The antibody Fv in these trials covers a patch of β-strands on thymidylate kinase from Photobacterium, along with neighbouring loops and a short stretch of helix. The patch mixes charged side chains with aromatic and aliphatic ones. All structures and binding effects here, however plausible, are computed rather than measured.

Target sequence: MVLSECRQLMSQHSFVEARLVHDFLSAGWSIHFIDYEGNDVPLTDTYGIPCSFDSLKQAEDQVNQVGECPVRIDSLFRFAER

Starting design: VH: EVQLQESGAELMKPGASVKISCKATGYPVTLYDMEWIKQRPGHSLEWIGEINPFYNVIYYNEKVKGKVTFTADASSNTAYMQLSSLTSEDSAVYYCARQDLYIDYWGQGTTLTVSS VL: DIELTQSPATLSVTPGDSVSLSCRASQSVVGNLHWYQQKSHESPRLLIKYANRLMSGIPSRFSGSGSGTDFTLSINSVETEDFGVYFCQQGWKLPLTFGGGTKLDIK

Predicted complex (target, then binder):
Amino acid sequence: MVLSECRQLMSQHSFVEARLVHDFLSAGWSIHFIDYEGNDVPLTDTYGIPCSFDSLKQAEDQVNQVGECPVRIDSLFRFAER
Amino acid sequence: EVQLQESGAELMKPGASVKISCKATGYPVTLYDMEWIKQRPGHSLEWIGEINPFYNVIYYNEKVKGKVTFTADASSNTAYMQLSSLTSEDSAVYYCARQDLYIDYWGQGTTLTVSS
Amino acid sequence: DIELTQSPATLSVTPGDSVSLSCRASQSVVGNLHWYQQKSHESPRLLIKYANRLMSGIPSRFSGSGSGTDFTLSINSVETEDFGVYFCQQGWKLPLTFGGGTKLDIK
């Protein structure tokens, strides 16, 4: 979901949490918003490719530009187990 | 079955240090954040802080900074909280609790008594 | 820090009564407000997540409502097993904070 759509959903209080997910192979960070139904909503470019950030701080700063919500660092393998 | 099993009650003297353990069963301790919470009679439950055990990312409540140290050991599947320079204000029940969007499981609590 | 103020501090009721417990936040927590039950000599038990979402295995006589700053836990037809202390907790901002609790006593 692109930035403008994430901002719209954030303004509607649709997200319970933003998860910062590390990609071990690329050493980059991605942003996954979780809604009240437990759905995973990745921040992507216009082609649906997840946005990647070089540092945890850059990822956190990007979440703050979307809006205010709790931010947590996800464990490296949690999505792979689910 | 997810279970958090804390170490037994402690009787300590002022100025000492204590290390409370929280053993996770039913899941790898590295998969979820671990919260630590203090409960004293006559006071609100107090959040001490949290650890992400995979990345060792730690947040302490500012009120306890310098008092508390969190660690975790993946091989024993156990999280730890160390309290230093104990005073009577540290007498309380201490809980570990698992965080997954919300706090879903609690340890049984460790009673710490600090007396002269 | 976000303060949570619970009222009343103590509520004495007879089994079969219906009750409402209040939790008020010093600033908006949106919907990130959770309710716990703690019985004597036990650890807290999560009843309701995100203001109004009943946890699996919790009796349907428990319900929650509210958003922003004002939240309510309701127990329809209190049973003897419901006596204990009830806490609200916000997860919106660090530090996580808890209300002072409401003790539900037998009259």

Numbering runs sequentially along each chain. Antibody residues carry VH or VL, and all others belong to the target. Each trial is compared with the reference, the best design so far, which is initially the starting design.

## Trial 1

Do VH L31H and VL Y50W together help, hurt or make no difference? They are predicted to be neutral. In CDR-H1, VH His31 keeps a backbone hydrogen bond to Arg78, loses the one to Ser75, and gains a hydrogen bond to Glu81 and packing with Phe77 and Arg78. In CDR-L2, VL Trp50 meets Val16 and Tyr36 just as tyrosine does.

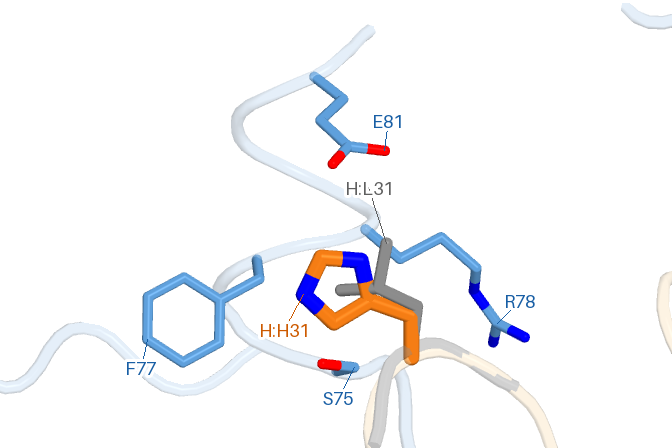
VH L31H beside Ser75, Phe77, Arg78 and Glu81, with the old side chain gray, the new one orange and target residues blue. Each close-up shows one of several predicted models, with close polar atoms joined by dashes; the text counts only contacts that most of the models share.

## Trial 2

How do VH Y55T and VL W92I change binding? They erode it, in the prediction. VH Tyr55 in CDR-H2 lies against Trp29, Ile73 and Ser75, whereas threonine reaches only Asp74. VL Trp92 in CDR-L3 covers Glu68, Cys69 and Pro70, whereas isoleucine keeps only Pro70. Losing either broad ring could explain the decline.

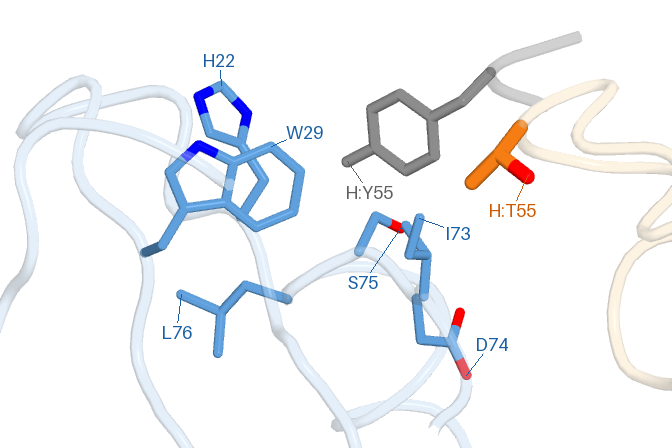
VH Y55T with Trp29, Ile73, Asp74 and Ser75.

## Trial 3

Do VH N52L and VH Y55H improve binding? No, predicted binding is far worse, and the variant has no reliable placement on the target. Leucine cannot make the side-chain hydrogen bond from VH Asn52 to the Ile73 backbone, and histidine puts a more polar ring where tyrosine meets Trp29. This pair alone cannot apportion the loss.

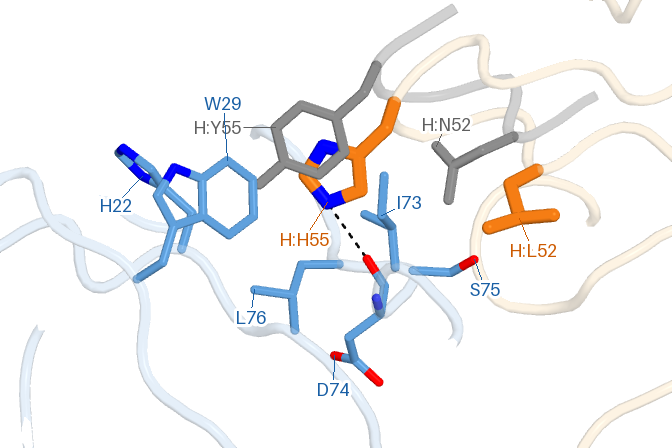
VH N52L and VH Y55H near Trp29, Ile73 and Ser75.

## Trial 4

True or false: would VH F54Q with VL Y50H outperform the reference? False, a tie is predicted. VH Phe54 rests on Leu76, which glutamine only grazes, while VL His50 retains Val16 and Tyr36. VH Leu101 also picks up Val16. Both positions may tolerate polar residues, or the effects may cancel.

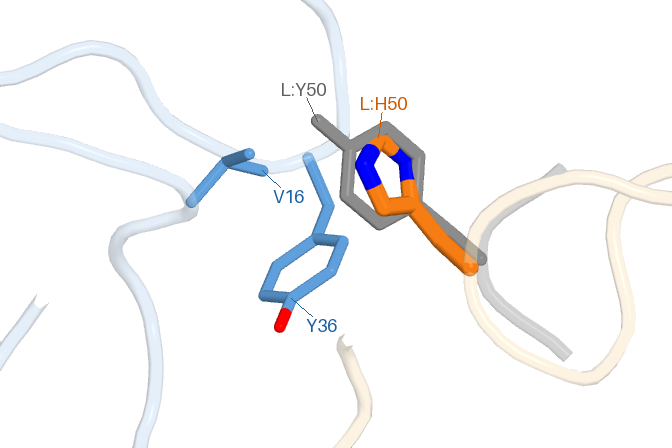
VL Y50H with Val16 and Tyr36.

## Trial 5

What would you expect VH Y55F to do to binding strength? Probably nothing. Phenylalanine keeps Trp29 and Ile73 and exchanges Ser75 for His22 and Phe24. The tyrosine hydroxyl appears dispensable, but the added contacts bring no predicted gain, so the reference stands.

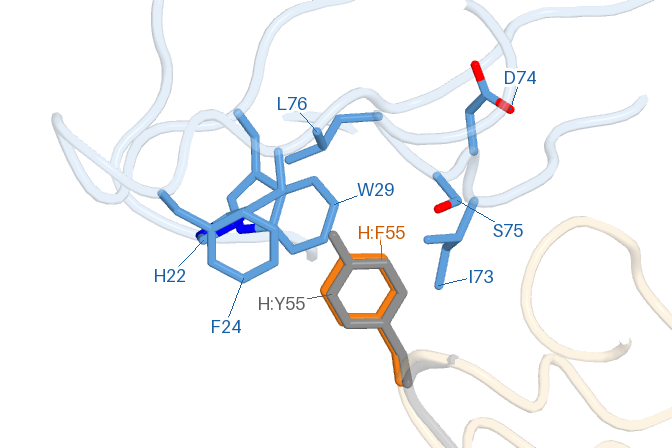
VH Y55F among His22, Phe24, Trp29, Ile73 and Ser75.

## Trial 6

How does VH Y55H rate on its own? It is predicted to hurt badly, leaving no dependable bound arrangement. This mutation is therefore enough to account for trial 3. Since phenylalanine is tolerated, the surface around Trp29 and Ile73 seems to need a hydrophobic ring, which the smaller, more polar histidine does not supply.

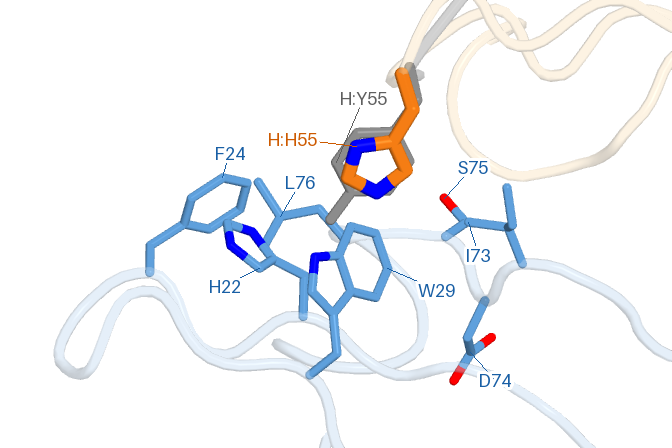
VH Y55H with Phe24, Trp29 and Ile73.

## Trial 7

What do VH D33K and VH V57P do to binding? They weaken it in the model. VH Asp33 forms a salt bridge with Arg72; lysine brings a like charge close to that arginine and pairs with Glu17 instead. The antibody shifts, and CDR-H1 loses its backbone hydrogen bonds to Ser75. VH Pro57 still contacts Ile73, as valine does. Repulsion is a plausible cause, though proline may also strain CDR-H2.

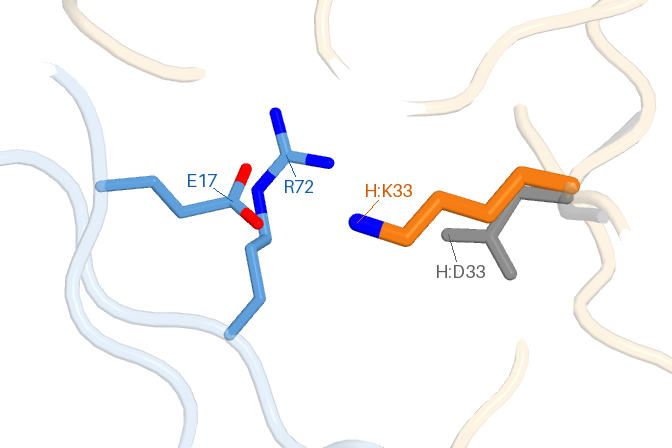
VH D33K with Glu17 and Arg72, the old binder laid onto the new pose.

## Trial 8

Is binding improved by VH D33K with VL K93Y? No, it is predicted to be much worse, with no trustworthy complex. The mutations remove two salt bridges, VH Asp33 to Arg72 and VL Lys93 to Glu68. Both variants with VH Lys33 suffer, which suggests that positive charge suits this position poorly, although neither isolates it.

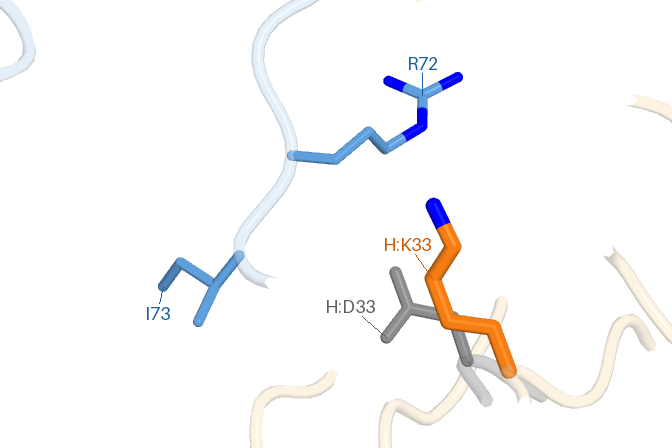
VH D33K beside Arg72 and Ile73.

## Trial 9

Is it true that VH L101V would beat the reference? No, it is expected to underperform. Leucine extends from CDR-H3 across Glu17, Arg19 and Ile34. Valine keeps Glu17 and gains Val16 but loses the other two. Both side chains are hydrophobic, so valine's shorter reach is the likely problem.

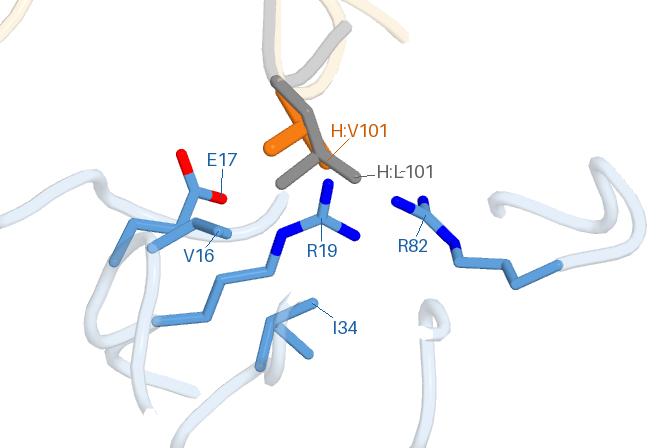
VH L101V with Val16, Glu17, Arg19 and Ile34.

## Trial 10

What should we expect from VH Y32G with VH Y55E? Probably much weaker binding, and no position on the target is predicted with confidence. Glycine removes the ring that leans on Arg78, while glutamate brings charge to the hydrophobic site at Trp29 and Ile73. The latter fits the histidine result, but either mutation could contribute.

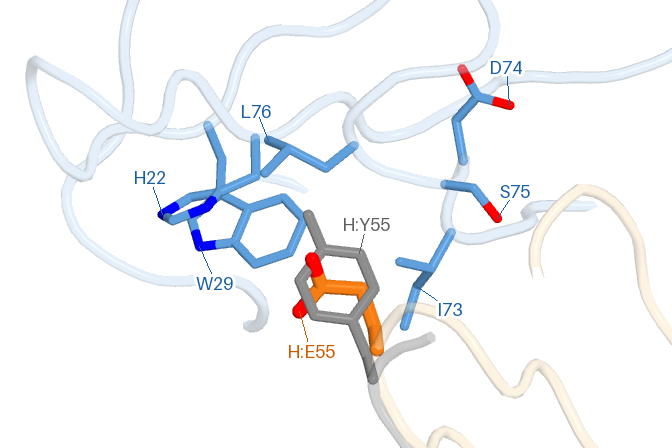
VH Y55E near Trp29 and Ile73, the variant laid onto the earlier design's pose.

## Trial 11

Does VL Y50F help, hurt or leave things alone? It is predicted to help, and the variant becomes the reference. Phenylalanine contacts the same Val16 and Tyr36 as tyrosine. Elsewhere, VH Leu101 gains Val16 and VH Asn52 hydrogen-bonds to Ser75, while VH Leu31 loses its backbone bonds to Ser75 and Arg78. A ring without polar atoms may suit this spot best, but the contacts do not clearly explain the gain.

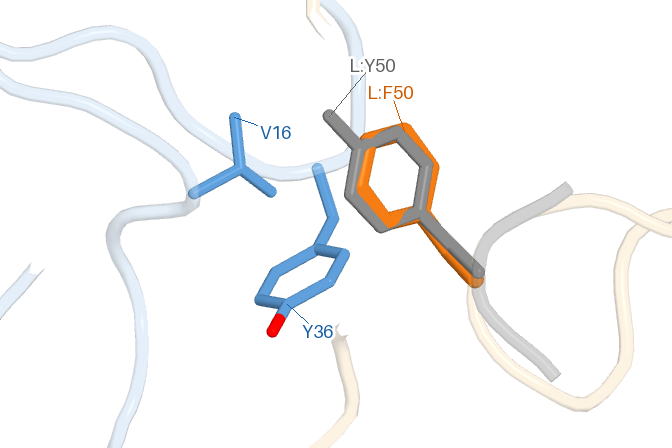
VL Y50F against Val16 and Tyr36.

## Trial 12

How is binding affected by VH Y55F and VL G31R? It gets a predicted boost, and both mutations join the reference. VH Phe55 adds His22 and Phe24 to Trp29 and Ile73. In CDR-L1, VL Gly31 hardly reaches Tyr36, whereas arginine lies against it and hydrogen-bonds to the His13 backbone. The tie in trial 5 points toward the arginine, but that comparison uses a different reference, so the credit stays with the pair.

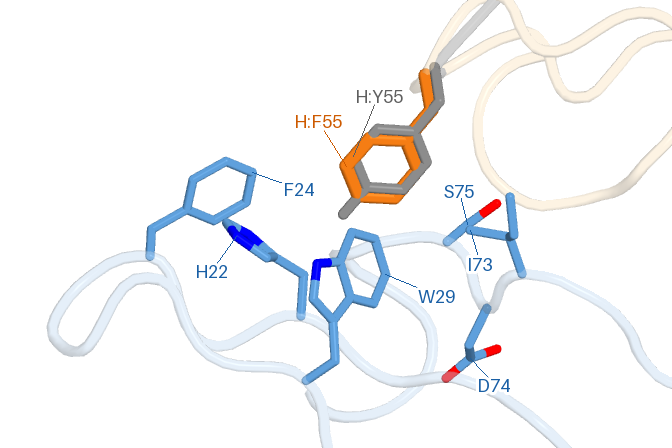
VH Y55F with His22, Phe24, Trp29 and Ile73.

## Trial 13

Does VL L96Y improve binding? No, it is predicted to be roughly neutral and is not kept. Leucine at this CDR-L3 position has no lasting target contact, while tyrosine hydrogen-bonds to Arg72. That arginine already has several acidic partners, so another polar contact may add little.

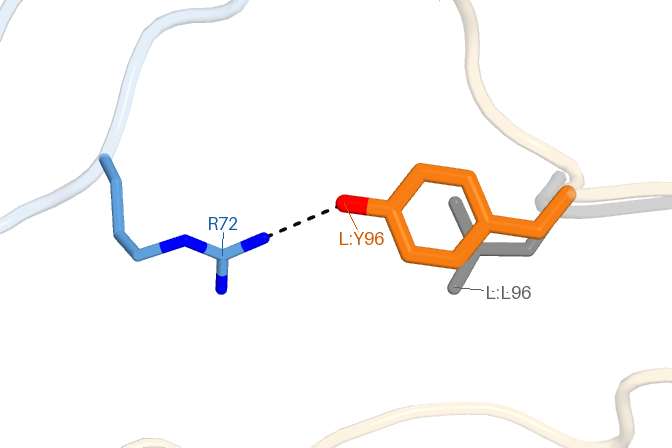
VL L96Y with Arg72.

## Trial 14

True or false: would VH D100N surpass the reference? False, the two are expected to tie. The aspartate in CDR-H3 forms salt bridges with Arg19 and Arg78, while asparagine makes a hydrogen bond to Arg19. The charge seems dispensable, perhaps because its attraction is offset by the cost of shedding water. The aspartate stays.

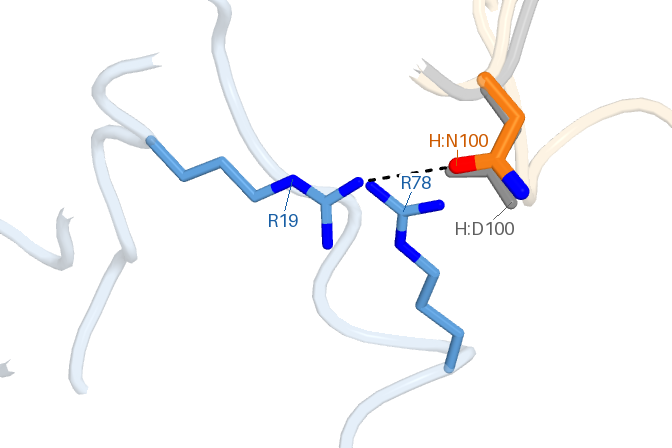
VH D100N with Arg19 and Arg78.

## Trial 15

What might VH T30A and VH D33Y do to binding strength? Probably increase it, and both enter the reference. VH Ala30 lacks the backbone hydrogen bond that threonine makes to Ser75. VH Tyr33 trades the salt bridge with Arg72 for packing against it and a hydrogen bond to the Ile73 backbone. Aromatic rings often sit well against arginine, and VH Glu35 and VH Glu50 still meet its charge. That is a plausible source of the gain, though neither mutation is tested alone.

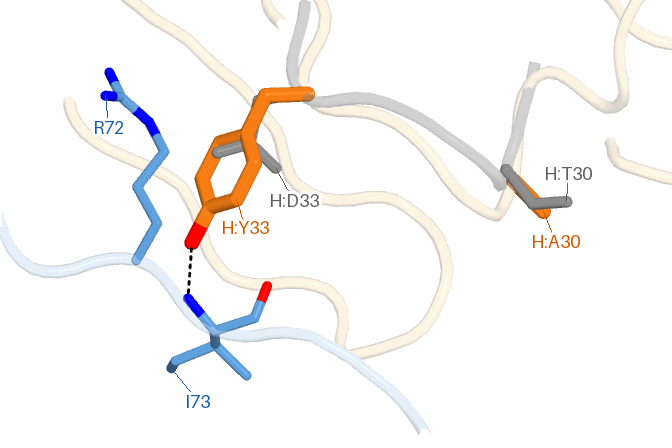
VH D33Y and VH T30A, with Arg72 and Ile73.

## Trial 16

How would you rate VH Y33D with VH N52M? They are predicted to hurt. Aspartate restores the salt bridge to Arg72 but gives up the tyrosine's packing, and methionine only brushes Ile73 where asparagine makes a hydrogen bond. Both bonds from these positions to the Ile73 backbone disappear, which may explain the loss, though each mutation's share is unknown.

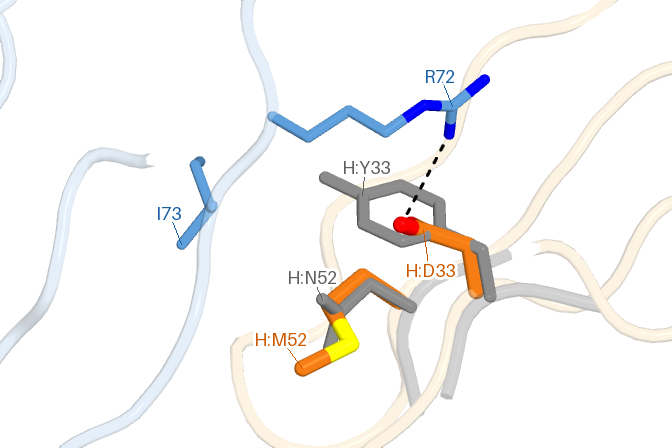
VH Y33D and VH N52M, with Arg72 and Ile73.

## What the target wants

The best design comes from trial 15 and carries VH T30A, D33Y and Y55F with VL G31R and Y50F. It is predicted to bind far better than the starting design, through a confidently modelled interface.

Final design: VH: EVQLQESGAELMKPGASVKISCKATGYPVALYYMEWIKQRPGHSLEWIGEINPFFNVIYYNEKVKGKVTFTADASSNTAYMQLSSLTSEDSAVYYCARQDLYIDYWGQGTTLTVSS VL: DIELTQSPATLSVTPGDSVSLSCRASQSVVRNLHWYQQKSHESPRLLIKFANRLMSGIPSRFSGSGSGTDFTLSINSVETEDFGVYFCQQGWKLPLTFGGGTKLDIK

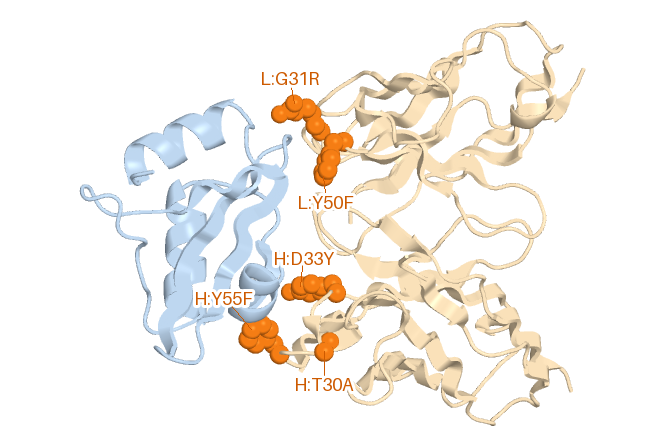
The whole final complex, with the target pale blue, the binder pale orange and side chains that differ from the start as orange spheres.

The clearest predicted preferences come from single mutations: a hydrophobic aromatic ring at VH 55 against Trp29 and Ile73, leucine's reach at VH 101 toward Arg19 and Ile34, and phenylalanine at VL 50 beside Val16 and Tyr36.

Paired mutations, less conclusively, favor VH Tyr33 against Arg72, with VH Tyr33 and VH Asn52 both hydrogen-bonding to the Ile73 backbone. They also favor VL Arg31 by His13 and Tyr36, and keeping VH Tyr32 on Arg78, VL Trp92 over Glu68 to Pro70, and VL Lys93 paired with Glu68. VH Glu35 and VH Glu50 hold Arg72 in both the starting and final models but are untested.

An extra hydrogen bond from VL 96 brings no predicted gain, and the charge at VH 100 appears optional. The predictions argue against lysine at VH 33, a shorter side chain at VH 101 and, above all, small polar or charged residues at VH 55.